The target is the biotin carboxyl carrier protein of acetyl-CoA carboxylase from an Erysipelotrichia bacterium, possibly a single domain of it: MKIYKIKVNGKYYEVEVSAVDEVVAEIKAETKKVENVVSQGDNVILAPIAGKVLEVKVNVGDMVKKGQTVAIIEAMKLENEIQSAFAGQVSAINIKKGDDVKNKDELIVLK

The starting antibody Fv, with its heavy chain (HC) and light chain (LC) each numbered sequentially, is: VH: EVQLQQSGAELVRPGALVKLSCKASGFSITRYGFHWVKQRPEQGLEWIGWIVPDTGNTIYDPRFRGKASITADTSSNTAYLQLSSLTSEDAAVYYCATGKLARARTMEYWGQGTTLTVSA VL: DIQMTQSPSSLFASLGGKVTITCKASQDVQIFFAWFQHKPGKGPRLLIHYTDDLQPGIPSRFSGSGSGRDYSFSISNLEPEDIATYYCLQFYSGGTFGGGTKLEIK

Structure prediction before any mutation:
Amino acid sequence: MKIYKIKVNGKYYEVEVSAVDEVVAEIKAETKKVENVVSQGDNVILAPIAGKVLEVKVNVGDMVKKGQTVAIIEAMKLENEIQSAFAGQVSAINIKKGDDVKNKDELIVLK
Amino acid sequence: EVQLQQSGAELVRPGALVKLSCKASGFSITRYGFHWVKQRPEQGLEWIGWIVPDTGNTIYDPRFRGKASITADTSSNTAYLQLSSLTSEDAAVYYCATGKLARARTMEYWGQGTTLTVSA
Amino acid sequence: DIQMTQSPSSLFASLGGKVTITCKASQDVQIFFAWFQHKPGKGPRLLIHYTDDLQPGIPSRFSGSGSGRDYSFSISNLEPEDIATYYCLQFYSGGTFGGGTKLEIK
Repeated sequence: MKIYKIKVNGKYYEVEVSAVDEVVAEIKAETKKVENVVSQGDNVILAPIAGKVLEVKVNVGDMVKKGQTVAIIEAMKLENEIQSAFAGQVSAINIKKGDDVKNKDELIVLK
Repeated sequence: EVQLQQSGAELVRPGALVKLSCKASGFSITRYGFHWVKQRPEQGLEWIGWIVPDTGNTIYDPRFRGKASITADTSSNTAYLQLSSLTSEDAAVYYCATGKLARARTMEYWGQGTTLTVSA
Repeated sequence: DIQMTQSPSSLFASLGGKVTITCKASQDVQIFFAWFQHKPGKGPRLLIHYTDDLQPGIPSRFSGSGSGRDYSFSISNLEPEDIATYYCLQFYSGGTFGGGTKLEIK
């Protein structure tokens, strides 16, 4: 029995393979079904000011340190570095470059 | 204009499975999060869970673990709630709700509700 | 698992008056708190989110406040259209609705 580490759309998965077969078709990225159950509140990085997203500096799965810059928002022609108040792993990114955000928008979620 | 149109009322037998739908119009669901909420007359509102359609990621309230399955189809712009092993406790009105991903957890827009009746 | 206690369960008030509804969460939910209006035959309507942010199109006579575990919602200058059931929601960890407050105007 073998465990494989497979990269799909830039994200790694550990997969137990019971059989291997050749497929003449496009293989779509697919995650194992995971039963997600609410257990604890998330650490959410909020927009401190309204503006336009210039850059998102992290990806889902990245480890982030407290004080690390995770995004840049332009407000009133000024670039604002958005620093994480938390350490943790990025579980969701709710913004992309070019998005307009409002005060208190949920930008990035850490677990 | 954001609109959510839920599927029609359902009458099902105990032990059966039902799949309710919530079709979005006026926006693409790829930048939104979708919730399902249960309402029984004397129980108020109960949050079931939500999905991020773009990624397929789901989160459920523990009380609905194994009962509910939330999916979405971005090509049809529709979110779904599947309920299995139906009992009289599942008879309720079910709502879908949505919001832009950065504020999705606040449930800004709601469907009209779907009544589920479980007949013994 | 976050529990929510909403008070009162029902309320009678006069036109033009003011009412206040409260919710207490079992733990700190920060700003992740919302208030909904629910009328028979329709889906709930978001009034206030992030504790005190009024939704566009909602009259300024609706207000919210609170922090930590304790949250309040008020309606001033009551109108007949305000007859409804009102729910609080924490959305810090999943979602938990309060038990609801049925508002009647006499």

All structures and changes in binding described here are computed, not measured.

The HC Arg31Tyr/HC Leu101Phe/LC Tyr92His/LC Ser93Arg candidate is predicted to bind less tightly than the baseline, here the starting design. In the baseline, HC Arg31 of CDR-H1 forms a salt bridge with target Asp99 and a hydrogen bond to the target Asn94 backbone. HC Leu101 rests against target Asn94, while LC Tyr92 and LC Ser93 lie by target Gly41. Tyrosine cannot replace the salt bridge, but the candidate has no reliable placement, so the cause is uncertain.

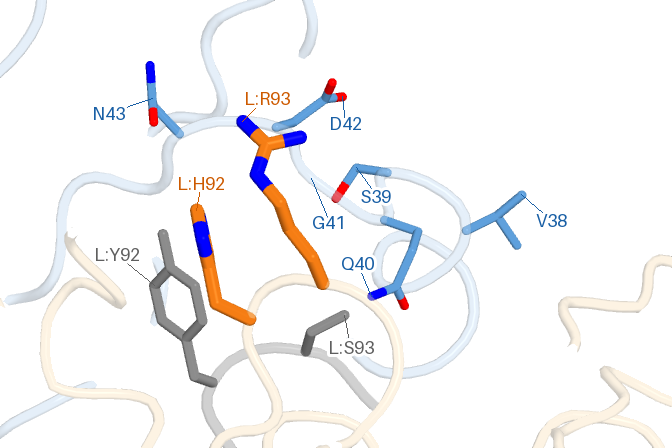
LC Tyr92His/LC Ser93Arg beside target Val38 to Asn43, with old side chains gray, new ones orange and target residues blue. Throughout, dashed lines are the polar contacts of just the one model drawn; the text follows the consensus of the predictions, so the two can differ.

HC Leu101Arg/LC Tyr50Phe/LC Ser93Thr/LC Gly94Phe appears detrimental to predicted binding. LC Tyr50, in CDR-L2, lies against target Lys104 and hydrogen-bonds to target Glu106, and phenylalanine lacks the hydroxyl for such a bond. The other edits add charge beside target Asn94 and bulk to CDR-L3. No dependable complex emerges to separate these effects.

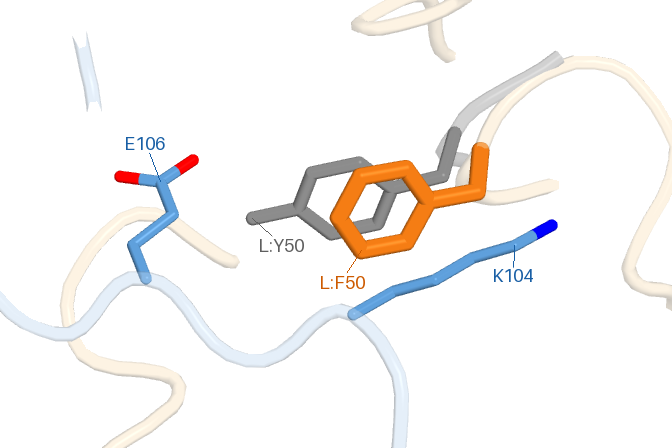
LC Tyr50Phe with target Lys104 and Glu106.

The computed effect of HC Leu101Phe/LC Phe32Leu/LC Phe91Lys/LC Tyr92Arg is to leave binding about as it is. HC Phe101 still meets target Asn94, LC Leu32 still covers target Val44 and Leu46, and LC Lys91 makes no lasting contact. LC Arg92 adds hydrogen bonds to target Asn43 and the Asp42 backbone, but HC framework contacts with target Val37 and Val38 disappear. Gains and losses may cancel, and the baseline stands.

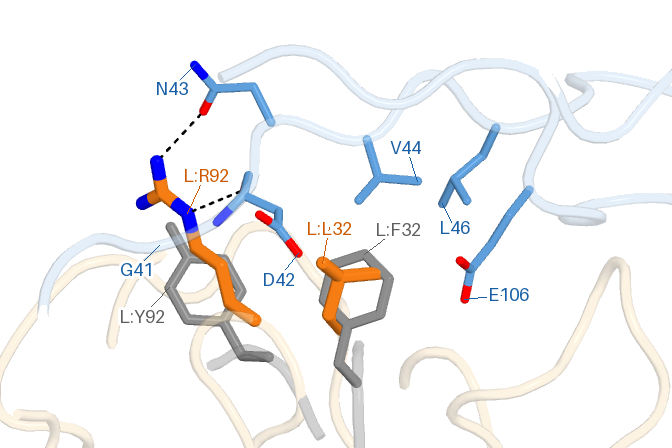
LC Tyr92Arg/LC Phe32Leu with target Gly41 to Val44, Leu46 and Glu106.

The next candidate is HC Asn57Arg/HC Ala102Val/LC Tyr92Arg/LC Gly95Ser, and it is predicted to be a tighter binder than the baseline. HC Val102, in CDR-H3, keeps alanine's contact with target Asp105 and its backbone hydrogen bond with target Glu106, and its branched side chain also reaches target Asn94. LC Arg92 hydrogen-bonds to the backbone of target Gly41 and Asp42, as suits a long donor facing a loop. HC Arg57 only grazes target Ala92, LC Ser95 makes no lasting contact, and some HC contacts with target Asn36 and Val38 are lost. No edit can be credited alone, and all four enter the baseline.

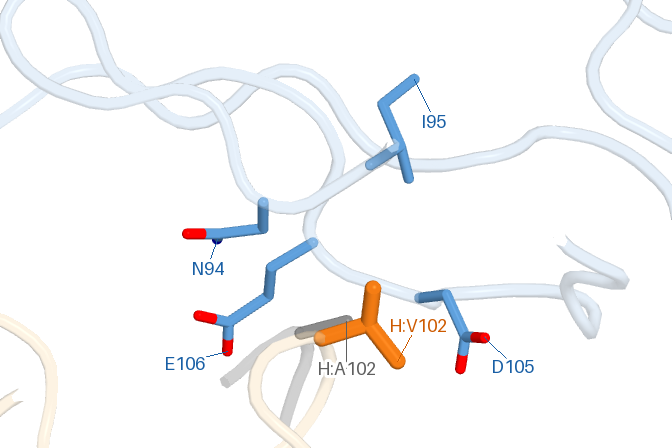
HC Ala102Val with target Asn94, Ile95, Asp105 and Glu106.

The modelled complex with HC Leu101Thr/HC Val102Tyr/HC Arg103Lys/LC Asp53Glu is far weaker than the baseline's. Lysine and glutamate keep the charges that pair HC Arg103 with target Asp105 and LC Asp53 with target Lys104, but alter their reach. Tyrosine may also crowd the space that HC Val102 fills. Without a credible placement, these remain conjectures.

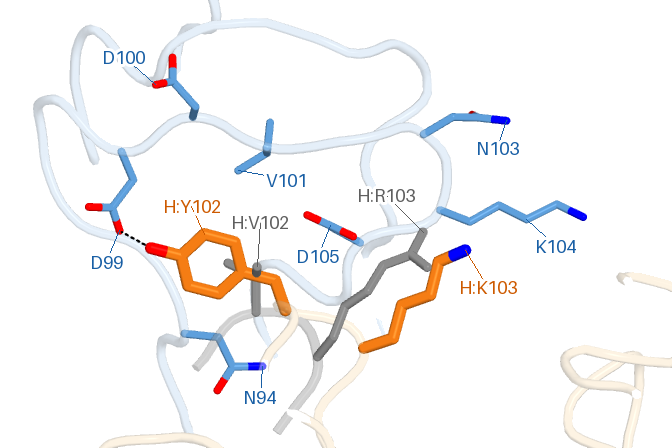
HC Val102Tyr/HC Arg103Lys near target Asn94, Asp99 and Asn103 to Asp105.

LC Asp53His appears inconsequential for predicted binding and is not kept. Histidine lies against target Lys104 in place of the salt bridge, and neighboring LC Asp52 loses its own bridge to that lysine. A negative charge at LC position 53 therefore seems dispensable.

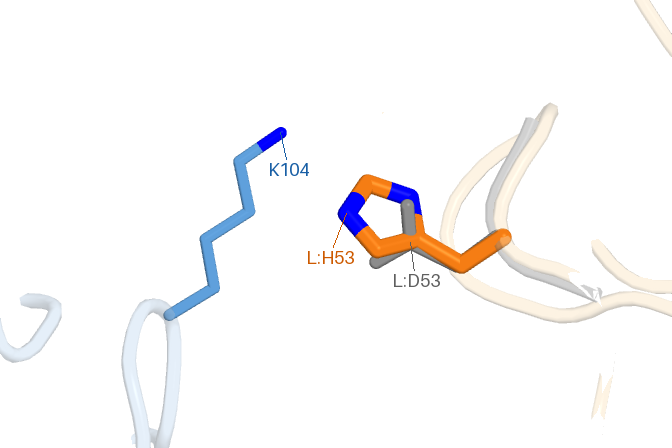
LC Asp53His with target Lys104.

What HC Ile59Thr/LC Gln55Ala does to predicted binding is strengthen it. Neither position, in CDR-H2 and CDR-L2 respectively, holds a steady contact with the target before or after, so the contacts do not explain the gain. Both edits join the baseline.

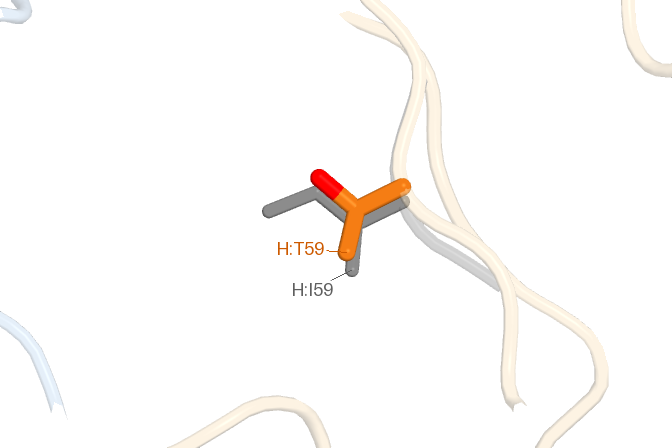
HC Ile59Thr, with no target residue near enough to be drawn.

With LC Phe32Tyr, the candidate is expected to be about as tight a binder as the baseline. The phenylalanine in CDR-L1 sits against target Val44, whereas tyrosine only brushes target Val44, Leu46 and Glu106. Its hydroxyl finds no evident partner, and phenylalanine stays.

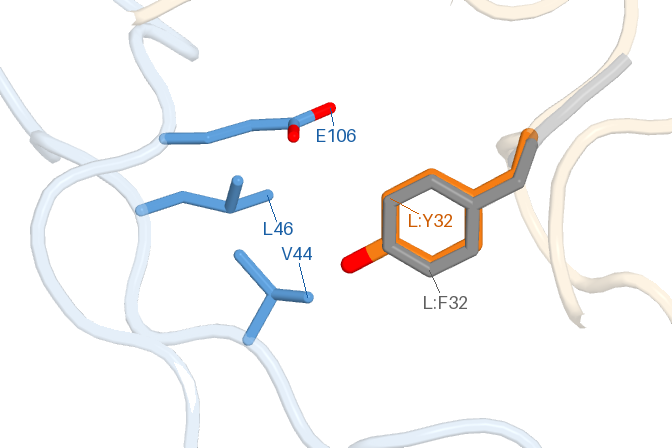
LC Phe32Tyr with target Val44, Leu46 and Glu106.

The HC Arg105Gln/LC Ile31Thr/LC Phe32Gly/LC Ser93Leu candidate is predicted to bind far less tightly than the baseline. It gives up the HC Arg105 charge that pairs with target Glu106, the LC Phe32 ring against target Val44 and the LC Ser93 hydroxyl now bonded to target Ser39. LC Ile31 had only skimmed target Leu46. No reliable complex results, and the losses may compound.

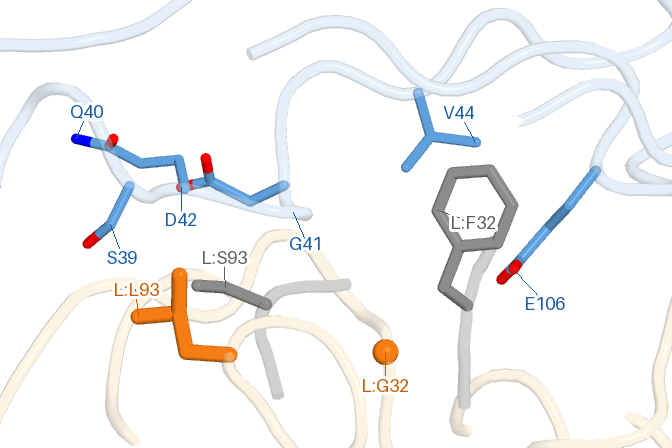
LC Ser93Leu/LC Phe32Gly with target Ser39 to Asp42, Val44 and Glu106.

HC Arg103Glu/LC Ser93Asn appears strongly detrimental to modelled binding. HC Arg103 forms a salt bridge with target Asp105 and a hydrogen bond to the target Asn103 backbone, so glutamate would put one acid against another. Repulsion is a plausible cause, though the candidate cannot be placed with confidence and also changes the serine bonded to target Ser39.

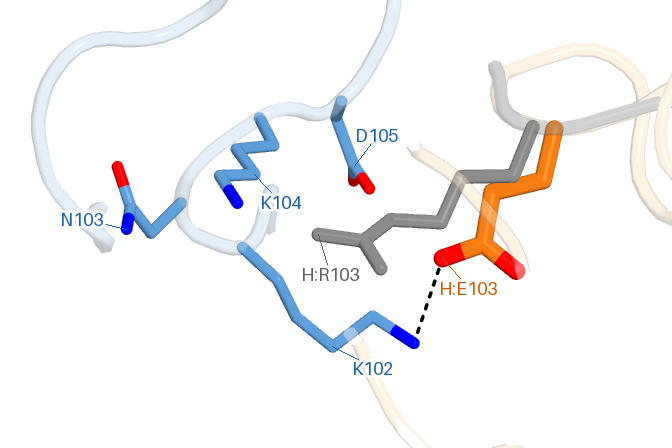
HC Arg103Glu with target Lys102 to Asp105.

The predicted effect of HC Arg31Asp/LC Arg92Ile is to weaken binding greatly. HC Arg31 sits near the like charge of target Lys96, and aspartate turns this into a salt bridge, but forfeits the bonds to target Asp99 and Asn94. LC Ile92 still touches target Gly41 and bonds through its backbone to target Asp42. The antibody shifts, with HC Arg105 gaining a bridge to target Asp42. New salt bridges evidently need not repay what is lost.

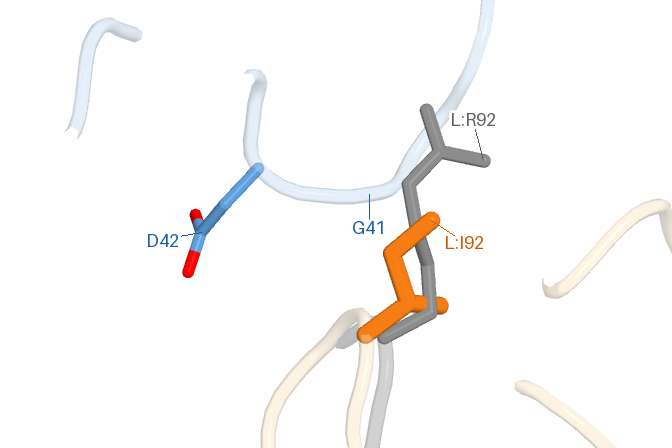
LC Arg92Ile with target Gly41 and Asp42, the old binder overlaid on the new pose.

The next candidate is HC Leu101Ile, and it is computed to be about as tight a binder as the baseline. The antibody shifts, yet isoleucine meets target Asn94 as leucine does, suggesting that the exact shape of this nonpolar side chain matters little. Leucine is retained.

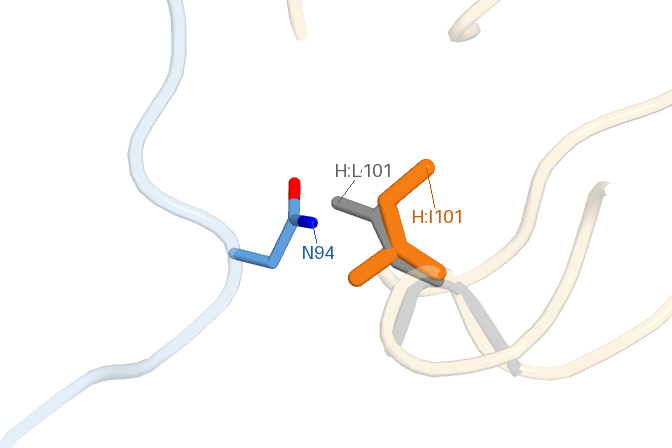
HC Leu101Ile with target Asn94, the old binder overlaid on the new pose.

The modelled complex with LC Phe32Pro is far weaker than the baseline's. Proline loses the contact with target Val44 and only grazes target Glu106. The antibody moves, and HC Arg105 and LC Arg92 form new bonds with target Asp42. Because tyrosine is tolerated here despite its light contact, proline's small size or its constraint on the loop backbone may matter more than that one lost contact.

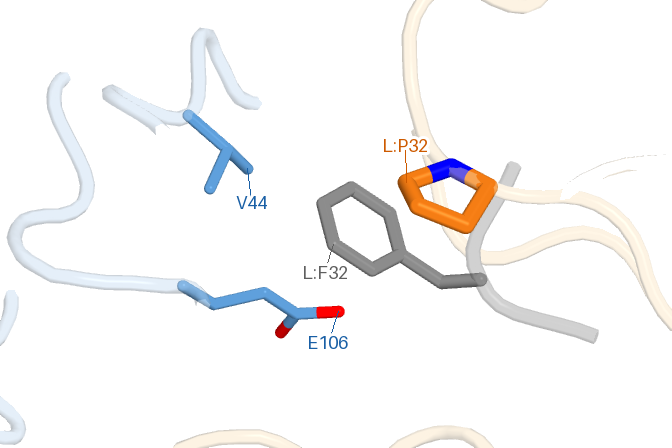
LC Phe32Pro with target Val44 and Glu106.

LC Asp53Thr appears beneficial to predicted binding and enters the baseline. Threonine replaces the salt bridge to target Lys104 with a hydrogen bond, and LC Tyr50 gains contact with target Glu106. HC Arg103 trades its bond to target Asn103 for contact with target Lys102, despite their like charges. Threonine, unlike histidine, leaves the LC Asp52 bridge intact, so one acid and one neutral polar partner may suit target Lys104 best.

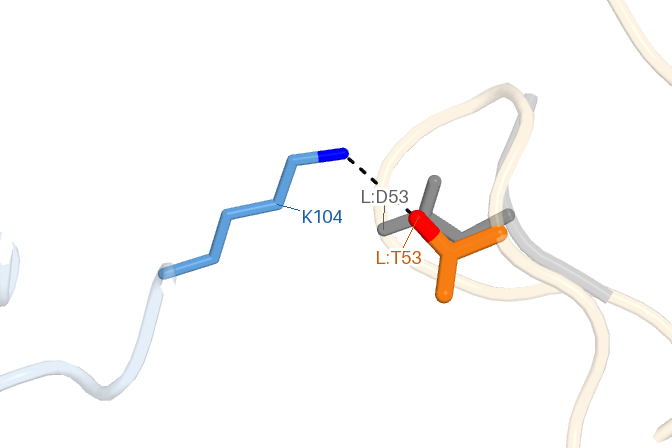
LC Asp53Thr with target Lys104.

What HC Arg103Ile/LC Arg92Glu does to computed binding is weaken it sharply. Isoleucine cannot pair with target Asp105, and glutamate cannot donate the hydrogen bonds that LC Arg92 now makes to the backbone of target Gln40 and Asp42. Either loss could account for the lack of a dependable complex.

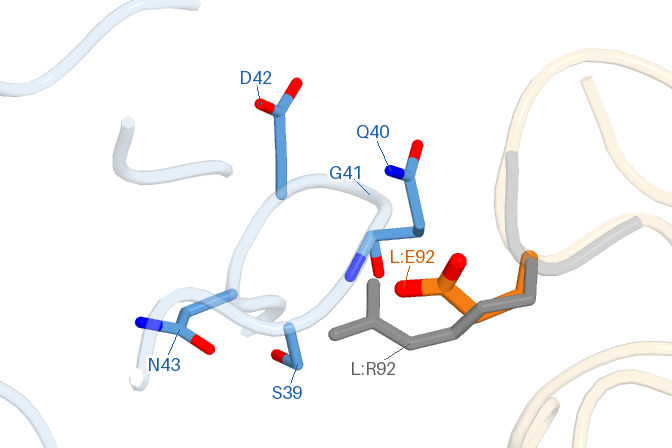
LC Arg92Glu with target Ser39 to Asn43, the candidate overlaid on the baseline pose.

With HC Leu101Asp/HC Arg105Tyr, the candidate is predicted to be a far looser binder than the baseline. Aspartate replaces the nonpolar contact with target Asn94, and tyrosine removes the charge paired with target Glu106. Both make CDR-H3 less positive opposite acidic target residues, a possible reason why no convincing placement is found.

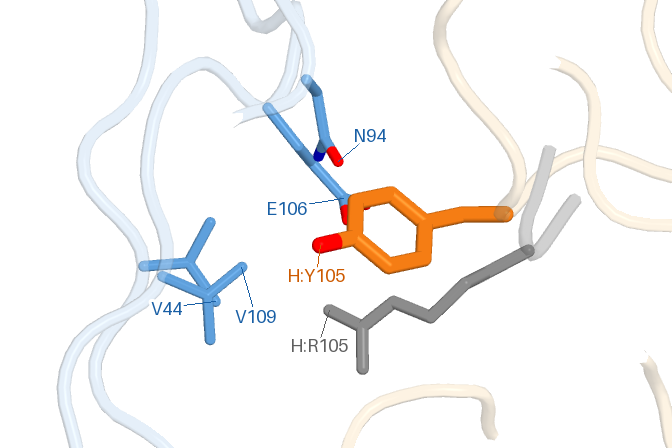
HC Arg105Tyr with target Val44, Asn94, Glu106 and Val109, the candidate overlaid on the baseline pose.

The HC Val102Ile/LC Thr53Ile candidate is expected to bind far less tightly than the baseline. One isoleucine adds bulk between target Asn94 and Asp105, and the other removes the hydroxyl bonded to target Lys104. The changes are chemically modest, and with no reliable complex the large loss cannot be assigned to either.

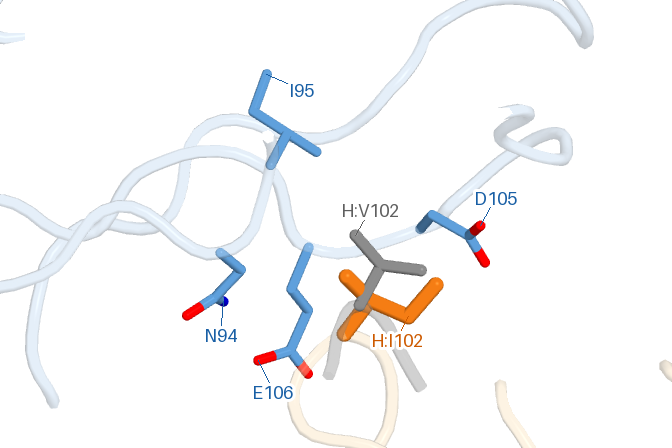
HC Val102Ile with target Asn94, Ile95, Asp105 and Glu106.

The best design overall carries HC Asn57Arg/HC Ile59Thr/HC Ala102Val/LC Asp53Thr/LC Gln55Ala/LC Tyr92Arg/LC Gly95Ser. It is predicted to bind far better than the start, although confidence in its interface is only moderate.

Its sequence is: VH: EVQLQQSGAELVRPGALVKLSCKASGFSITRYGFHWVKQRPEQGLEWIGWIVPDTGRTTYDPRFRGKASITADTSSNTAYLQLSSLTSEDAAVYYCATGKLVRARTMEYWGQGTTLTVSA VL: DIQMTQSPSSLFASLGGKVTITCKASQDVQIFFAWFQHKPGKGPRLLIHYTDTLAPGIPSRFSGSGSGRDYSFSISNLEPEDIATYYCLQFRSGSTFGGGTKLEIK

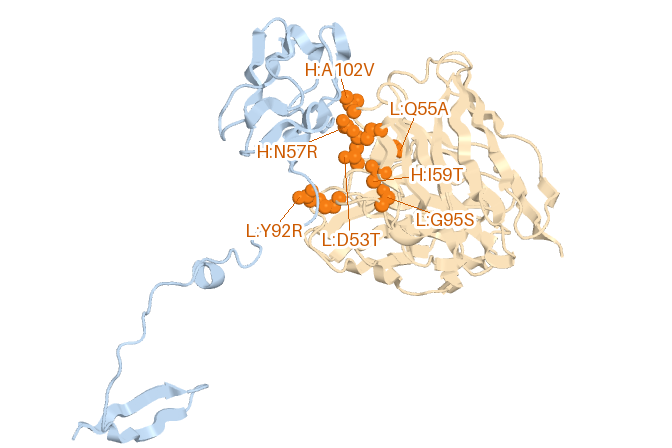
The whole final complex, with the target pale blue, the binder pale orange and side chains that differ from the start as orange spheres.

Against this target, the predictions favor arginines at HC positions 31, 103 and 105, paired with target Asp99, Asp105 and Glu106. Beside target Asn94 they favor a sizable nonpolar residue at HC 101 and a compact valine at HC 102, whose backbone bonds to target Glu106. Target Lys104 is best served by LC Tyr50, LC Asp52 and a small hydroxyl-bearing residue at LC 53, and target Val44 and Leu46 by a large hydrophobic side chain at LC 32. Arginines at LC 92 and HC 57 supply hydrogen bonds to the backbone of the target Gln40 to Asp42 loop and of target Ser91, respectively.

The predictions disfavor proline at LC 32. They also count against replacing the three salt-bridging arginines, enlarging HC Val102 or putting acids at HC 101 or LC 92, although those edits are seen only in combination with others.